# Minibinder replacements against the Pam3 plug gp18 protein

The target is a cyanophage baseplate Pam3 plug gp18 domain-containing protein from Enterobacterales, possibly a single domain of it.

Target sequence: MLSINEIPLSADNQQFSIAIAGASYKMAVSWRDPVWCLDLFRDDSTPLALALPLVSGADLLAQHIYLNLGFALVVGTDIVGQENPTKTDLGITSHLYVVTE

Starting binder: NNMKRTLKNGILTVEIDKEELKEIKKEYVKEYGLKDEPSDSFEDKILKVLFLLEDLGEFRKEKEKELEQ

Computed backbone of the complex, before any changes:
Amino acid sequence: MLSINEIPLSADNQQFSIAIAGASYKMAVSWRDPVWCLDLFRDDSTPLALALPLVSGADLLAQHIYLNLGFALVVGTDIVGQENPTKTDLGITSHLYVVTE
Amino acid sequence: NNMKRTLKNGILTVEIDKEELKEIKKEYVKEYGLKDEPSDSFEDKILKVLFLLEDLGEFRKEKEKELEQ
């Protein structure tokens, strides 16, 4: 069974806690012109992956497989051919997803 | 149809079983001219998810139109 779950975002700098596959993490999402960036932390605030650009077409954690997190982060947009979320469309027509097994 | 797609409060959830993943793998190979990979690794499954992302955008648009009516 493969599950894809949207992580609800808004077009604002934000920080939140999230449970993924039975473990707790923290995320910070911030606009770093010209892209949104995501920082991923363990629940105790230990950094896991920093300044991940929100771009479509790849697992954001592809260079962090060594962490053995057991999930992927992917970006989708509702507009065909759009590569990156814009400053204003994050969480509206562009979406962050977590993929678990 | 084994794939389950749900849009609730603007939040999309998809569950894909092994049979549906096999069908997506065949379509992915056909569309991109790639070798049919026997691997069930998580990394190969993520490639299939990336292939499906446009379809998820279409599903969202259809569900949003239904809610507006």

Every structure and outcome here was computed from a predicted complex, and none was measured in an assay.

## Step 1: I11L

Binder I11, on the second strand, only grazed target E6 and P8. Leucine ranked better and became the parent. L11 rested properly against both residues, probably because branching farther from the backbone suited this patch.

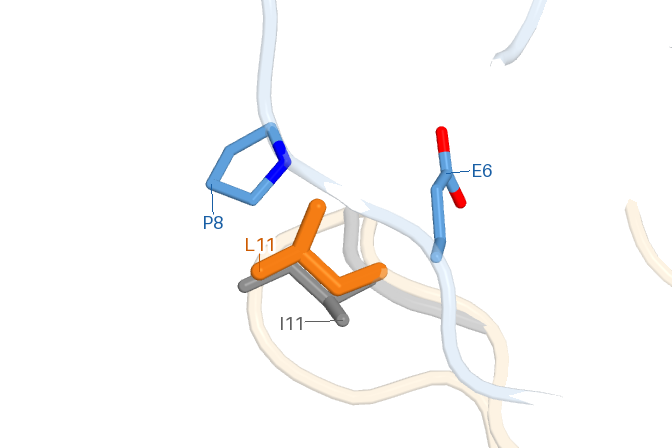
I11L beside target E6 and P8, with the old side chain gray, the new one orange and target residues blue. Only one of the repeated predictions is pictured each time, with dashes for its possible hydrogen bonds; the text counts only contacts that most of the models share.

## Step 2: L50M

L50, on the binder's second helix, lay against target G57, A58 and V74. With methionine, predicted affinity was essentially unchanged, so leucine stayed. M50 kept those contacts and also reached target D59, suggesting that either nonpolar side chain covered the site adequately.

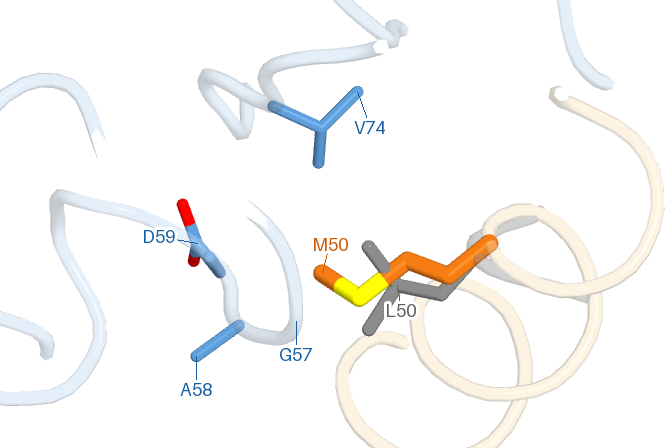
L50M with target G57, A58, D59 and V74.

## Step 3: L53M

A turn along that helix, L53 leaned on target Y97. The replacement was predicted to improve binding and was carried forward. M53 touched target V74 as well as Y97, and its longer, flexible chain likely spanned these hydrophobic surfaces better.

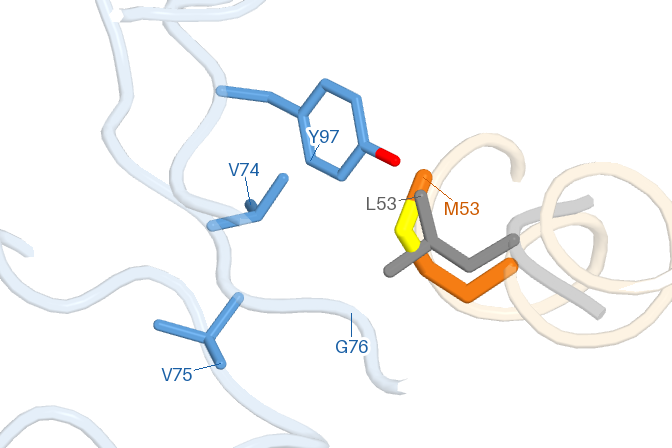
L53M with target V74, V75, G76 and Y97.

## Step 4: M53Q + R60K + K61N

All three sites were on the second helix. M53 contacted target V74 and Y97, R60 formed salt bridges with target E6 and D78 and hydrogen bonds with H95 and Y97, and K61 hydrogen-bonded to the backbone of D78.

The variant ranked far worse, and no reliable complex emerged. Glutamine may have been too polar for its site, and lysine lacks arginine's broad fan of hydrogen bond donors, but the effects could not be separated.

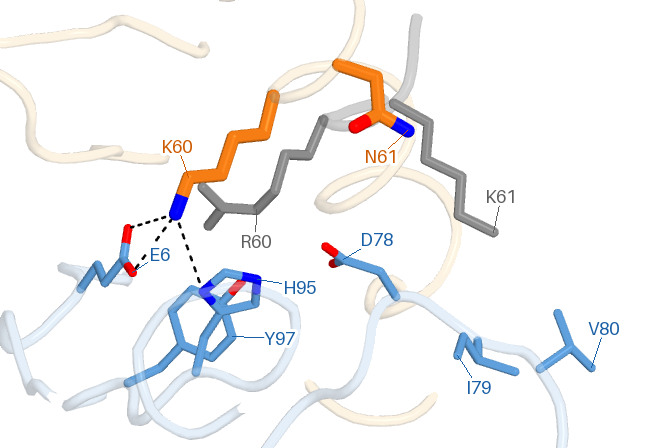
R60K and K61N near target E6, D78, H95 and Y97.

## Step 5: N9D + G57A + K61I

Binder N9 sat in a loop with no consistent target contact. On the second helix, G57 brushed target D78, while K61 lay against D78 and bonded to its backbone. Predicted affinity rose, and all three replacements entered the parent.

A57 now nestled against D78, I61 only skimmed it, and D9 stayed clear of the target. Binder F42 also lost contact with target G70. Alanine may have filled a gap and steadied the helix, though its contribution was not isolated. The K61 hydrogen bond was apparently dispensable.

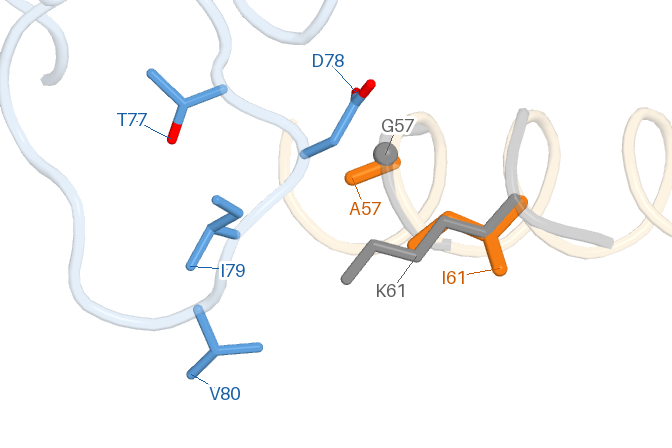
K61I and G57A with target T77, D78, I79 and V80.

## Step 6: L11Y + L12I + E15P

On the binder's second strand, L11 contacted target E6 and P8, L12 paired its backbone with E6 and touched Y97, and E15 lightly met M1, L2 and S3. This design was expected to be a much weaker binder.

The strand slipped out of register. I12 paired with target I4, Y11 grazed S3 through N5, and P15 just reached M1. Binder V14 and I16 lost their backbone pairing, which new bonds from binder M3 and R5 did not offset. Proline, which lacks a backbone NH and fits strands poorly, was a plausible cause.

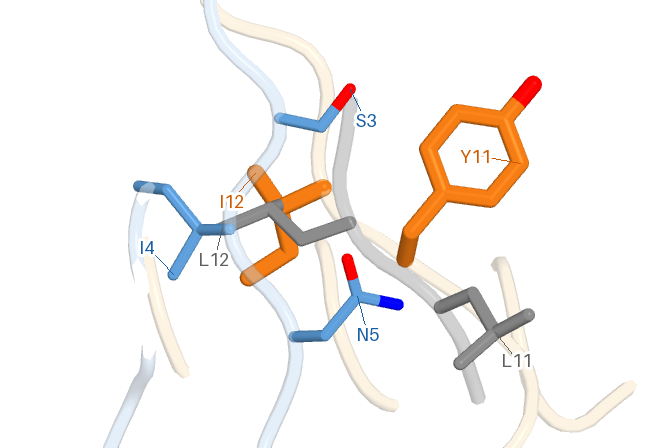
L12I and L11Y near target S3, I4 and N5, with the old binder laid onto the new pose.

## Step 7: V14I + I16F

V14 and I16, on the same strand, met target I4 and L2 respectively, through both backbone hydrogen bonds and side chains. Enlarging them was predicted to weaken binding sharply.

The pairing survived and F16 even reached I4, but binder M53 lost target Y97. Extra bulk may have nudged the helix relative to the strand, although the contacts did not explain so large a drop.

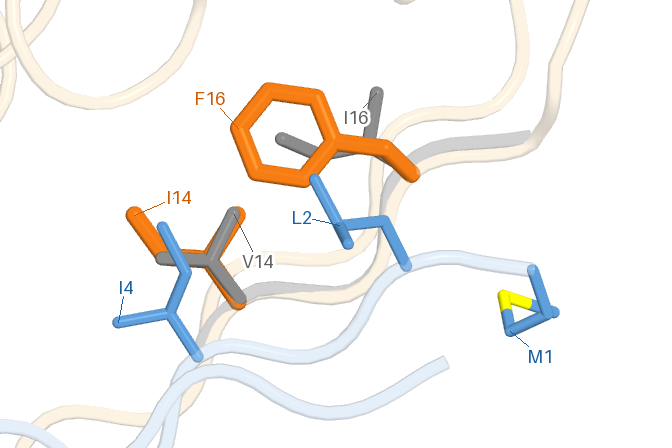
I16F and V14I with target M1, L2 and I4.

## Step 8: L12W + F42M + L50M

Binder L12 paired with target E6 and touched Y97. On the second helix, F42 covered target F71, A72 and E101, and L50 covered G57, A58 and V74. The combination ranked far worse and could not be placed on the target with confidence. L50M alone had been neutral, so suspicion fell on the bulky tryptophan or the lost aromatic ring at 42.

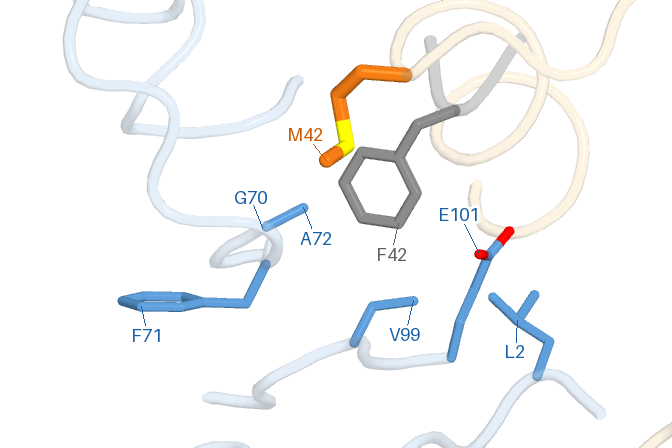
F42M with target L2, G70, F71, A72, V99 and E101.

## Step 9: E43M

E43, early in the binder's second helix, rested against target I65. Predicted affinity fell steeply, and the binding mode became uncertain. Methionine might seem a natural partner for isoleucine, and the parent's contacts did not account for the result. Glutamate may have helped the binder itself, since negative charge often stabilizes the start of a helix.

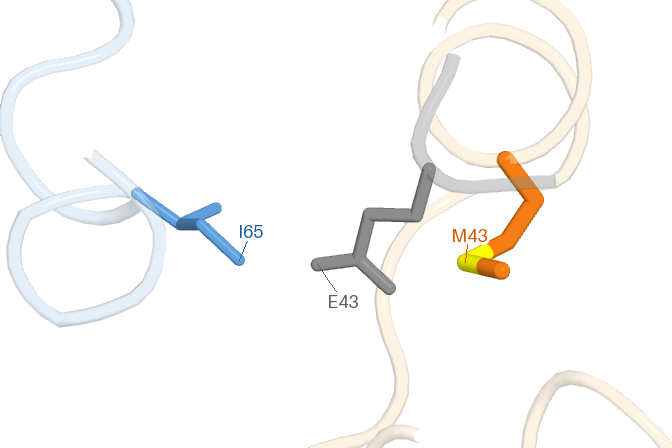
E43M beside target I65.

## Step 10: R60N

Binder R60 bridged the acidic target residues E6 and D78 and hydrogen-bonded to H95 and Y97. Asparagine was predicted to impair binding severely. N60 touched and hydrogen-bonded to D78 alone, presumably because a short, neutral amide could neither span the cluster nor complement its charge. This isolated replacement made R60K a stronger suspect in step 4.

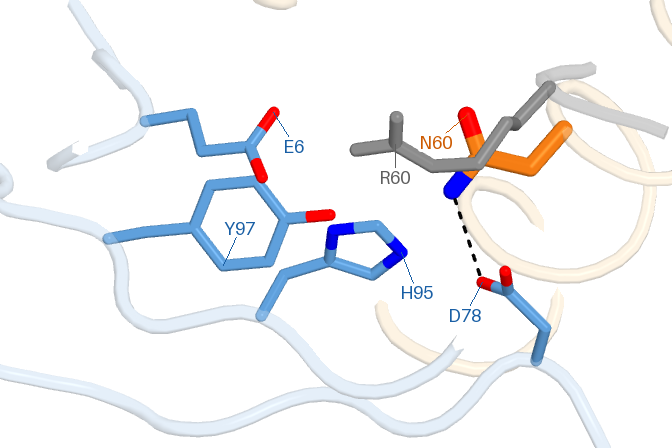
R60N with target E6, D78, H95 and Y97.

## Step 11: V14P + A57L + R60Y

Binder V14 paired with target I4, A57 sat against D78, and R60 linked E6, D78, H95 and Y97. The result ranked far below the parent, with no trustworthy docked structure. Proline could not donate valine's backbone hydrogen bond, leucine may have crowded D78, and tyrosine could not form salt bridges. Any of these might have been responsible.

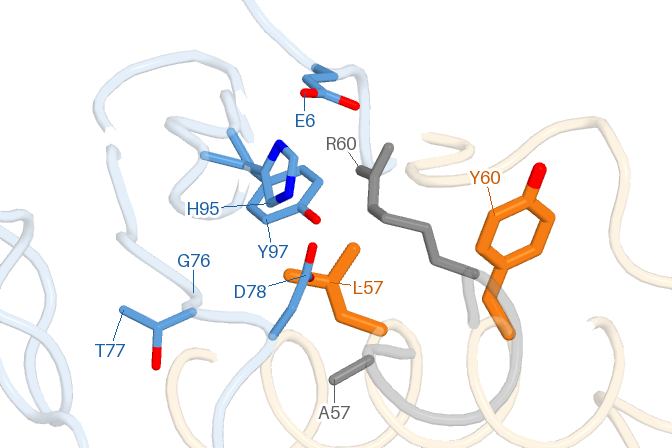
R60Y and A57L near target E6, D78, H95 and Y97, with the variant laid onto the parent's pose.

## Step 12: K8E + M53L + A57I

K8, on the binder's first strand, had no regular target partner. M53 touched target V74 and Y97, and A57 touched D78. Together the replacements were predicted to weaken binding greatly.

E8 made no lasting contact, L53 gave up V74, and I57 reached target T77 as well as D78. Binder R60, though unchanged, lost its salt bridge to D78 and its hydrogen bonds to H95 and Y97. The branched isoleucine a turn away may have displaced it, on top of the reversal of step 3.

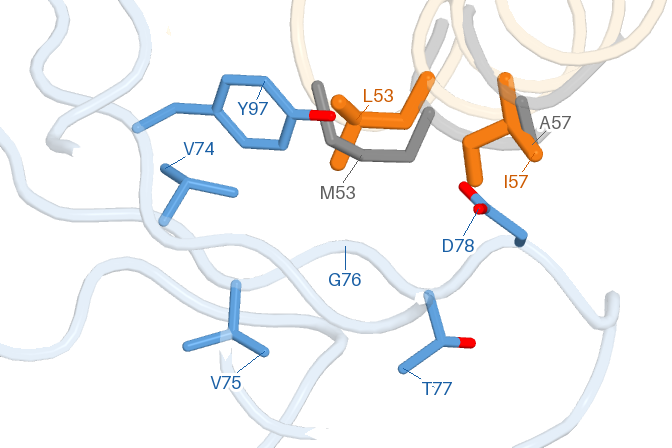
M53L and A57I with target V74, T77, D78 and Y97.

## Step 13: V14I + A57K

In the parent, V14 was paired with target I4 and A57 abutted target D78. The pair of replacements ranked much worse.

I14 kept valine's contacts, and K57 lay along T77 and D78 without forming a salt bridge. Binder M53 lost target V74. Both variants carrying V14I thus lost an M53 contact, hinting at crowding between strand and helix, though V14I was never tested alone.

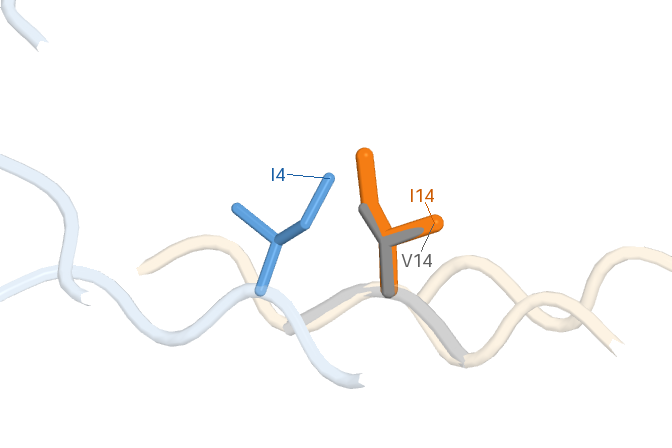
V14I beside target I4.

## Step 14: I16L + E43Y + V49A

Binder I16 paired with target L2, E43 touched I65, and V49, on the second helix, sat against I4 and V99. A far weaker binder was expected from this set, and its placement was unreliable. Alanine could have left a hollow in the hydrophobic center, but losing E43 had already been very costly by itself.

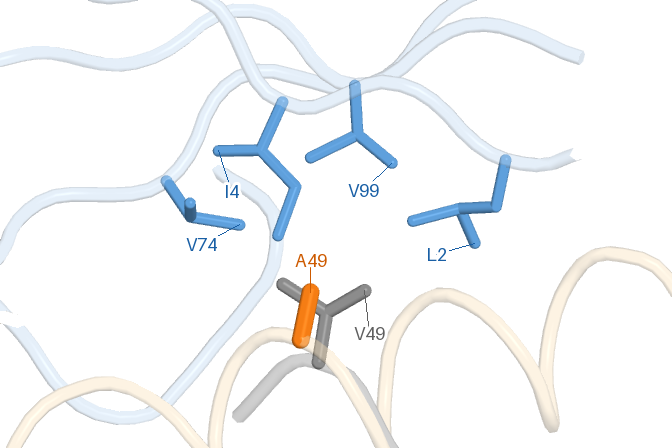
V49A with target L2, I4, V74 and V99.

## Step 15: L50E

Binder L50 covered target G57, A58 and V74. Glutamate ranked worse. E50 still touched G57 and A58 and hydrogen-bonded to the backbone of target A58 and D59, but it left V74. The new bonds probably did not repay the lost hydrophobic contact and the cost of partly burying a charge, which fits methionine being tolerated here.

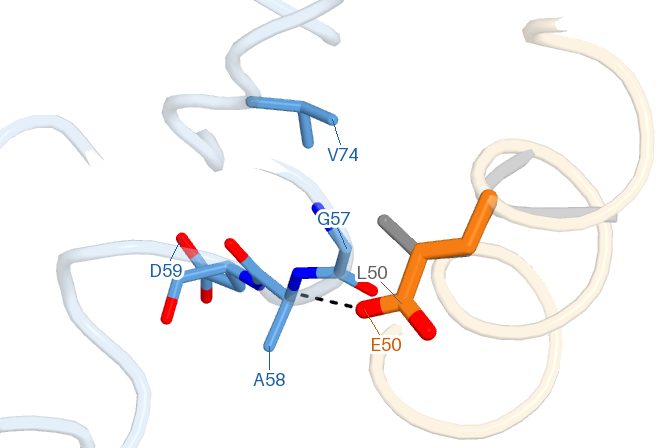
L50E with target G57, A58, D59 and V74.

## Step 16: L11Y + L21A + A57E

Binder L11 contacted target E6 and P8, and A57 contacted D78. L21, on the first helix, had touched target L2 in the starting design. Predicted affinity dropped heavily, leaving no dependable model of the complex. Glutamate beside D78 may have been repelled, alanine may have loosened the binder's core, and tyrosine may have been too large.

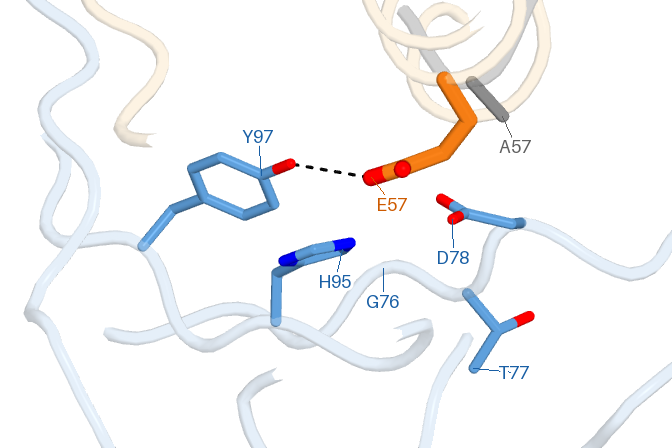
A57E with target G76, T77, D78, H95 and Y97.

## Step 17: L11K + E43S + L50M

Binder L11 lay against target E6 and P8, E43 against I65, and L50 against G57, A58 and V74. These replacements were predicted to impair binding substantially.

K11 touched E6 without a salt bridge and lost P8, S43 scarcely reached I65, and M50 kept leucine's contacts. Given step 2, the cost more likely came from position 11, position 43 or both.

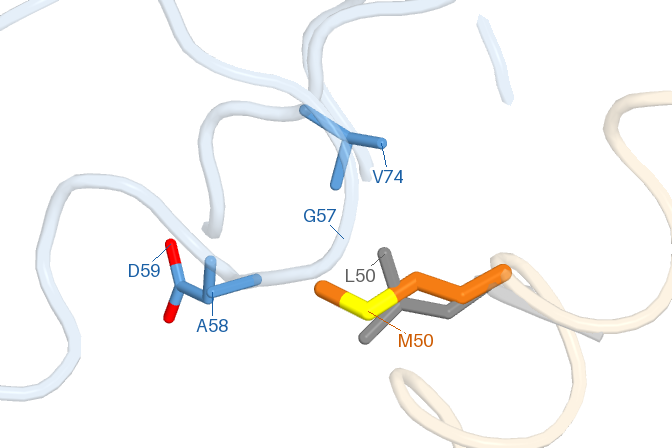
L50M with target G57, A58, D59 and V74.

## Step 18: T13S + K48L

T13, on the binder's second strand, lightly touched target I4 and N5, while K48, on the second helix, had no stable target contact. The pair was predicted to strengthen binding markedly and was kept.

S13 hydrogen-bonded to N5, binder F42 gained target V99, and L48 stayed off the target. T13 had made a similar bond in steps 7, 10 and 13, which ranked far worse, so such a bond was no guarantee of improvement. Leucine may have stabilized the binder's fold, but neither replacement was tested alone.

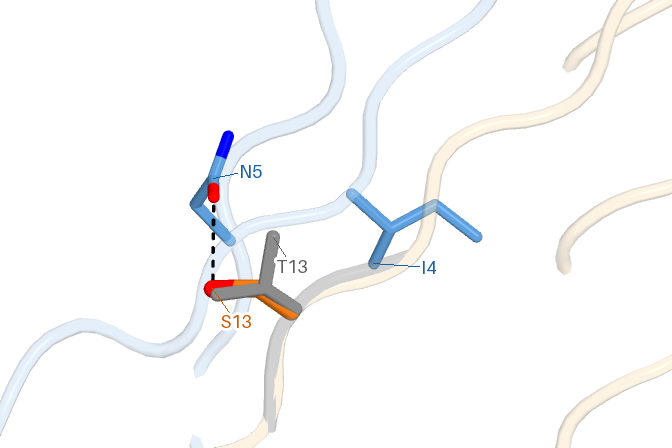
T13S with target I4 and N5.

## The resulting design and what the predictions favor

The best design carried N9D + I11L + T13S + K48L + L53M + G57A + K61I. It ranked far better than the start, and its interface was predicted with confidence.

Final binder: NNMKRTLKDGLLSVEIDKEELKEIKKEYVKEYGLKDEPSDSFEDKILLVLFLMEDLAEFRIEKEKELEQ

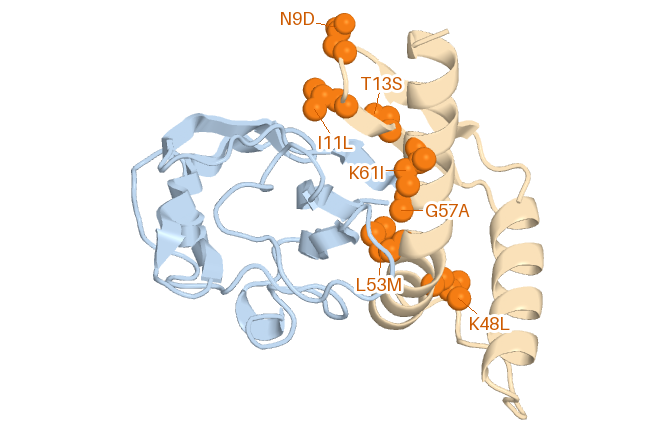
The whole final complex, with the target pale blue, the binder pale orange and side chains that differ from the start as orange spheres.

The predictions favored a binder strand paired with the target's first strand, with L12, V14 and I16 opposite target E6, I4 and L2. Leucine suited position 11, against target P8, and serine at 13 could bond to N5. Variants with proline or larger side chains in this strand fared poorly, always alongside other replacements.

On the second helix, the models favored a nonpolar face of F42, I46, V49, L50 and M53 over target A72, V74, Y97 and V99. Position 50 accepted leucine or methionine but disfavored glutamate, and methionine outranked leucine at 53.

Around that face, the favored design kept K45 paired with target E101, glutamate at 43, and arginine at 60 linking target E6, D78, H95 and Y97, with a small alanine beside it at 57. The predictions argued most directly against replacing E43 or R60 and, less cleanly, against anything larger than alanine at 57.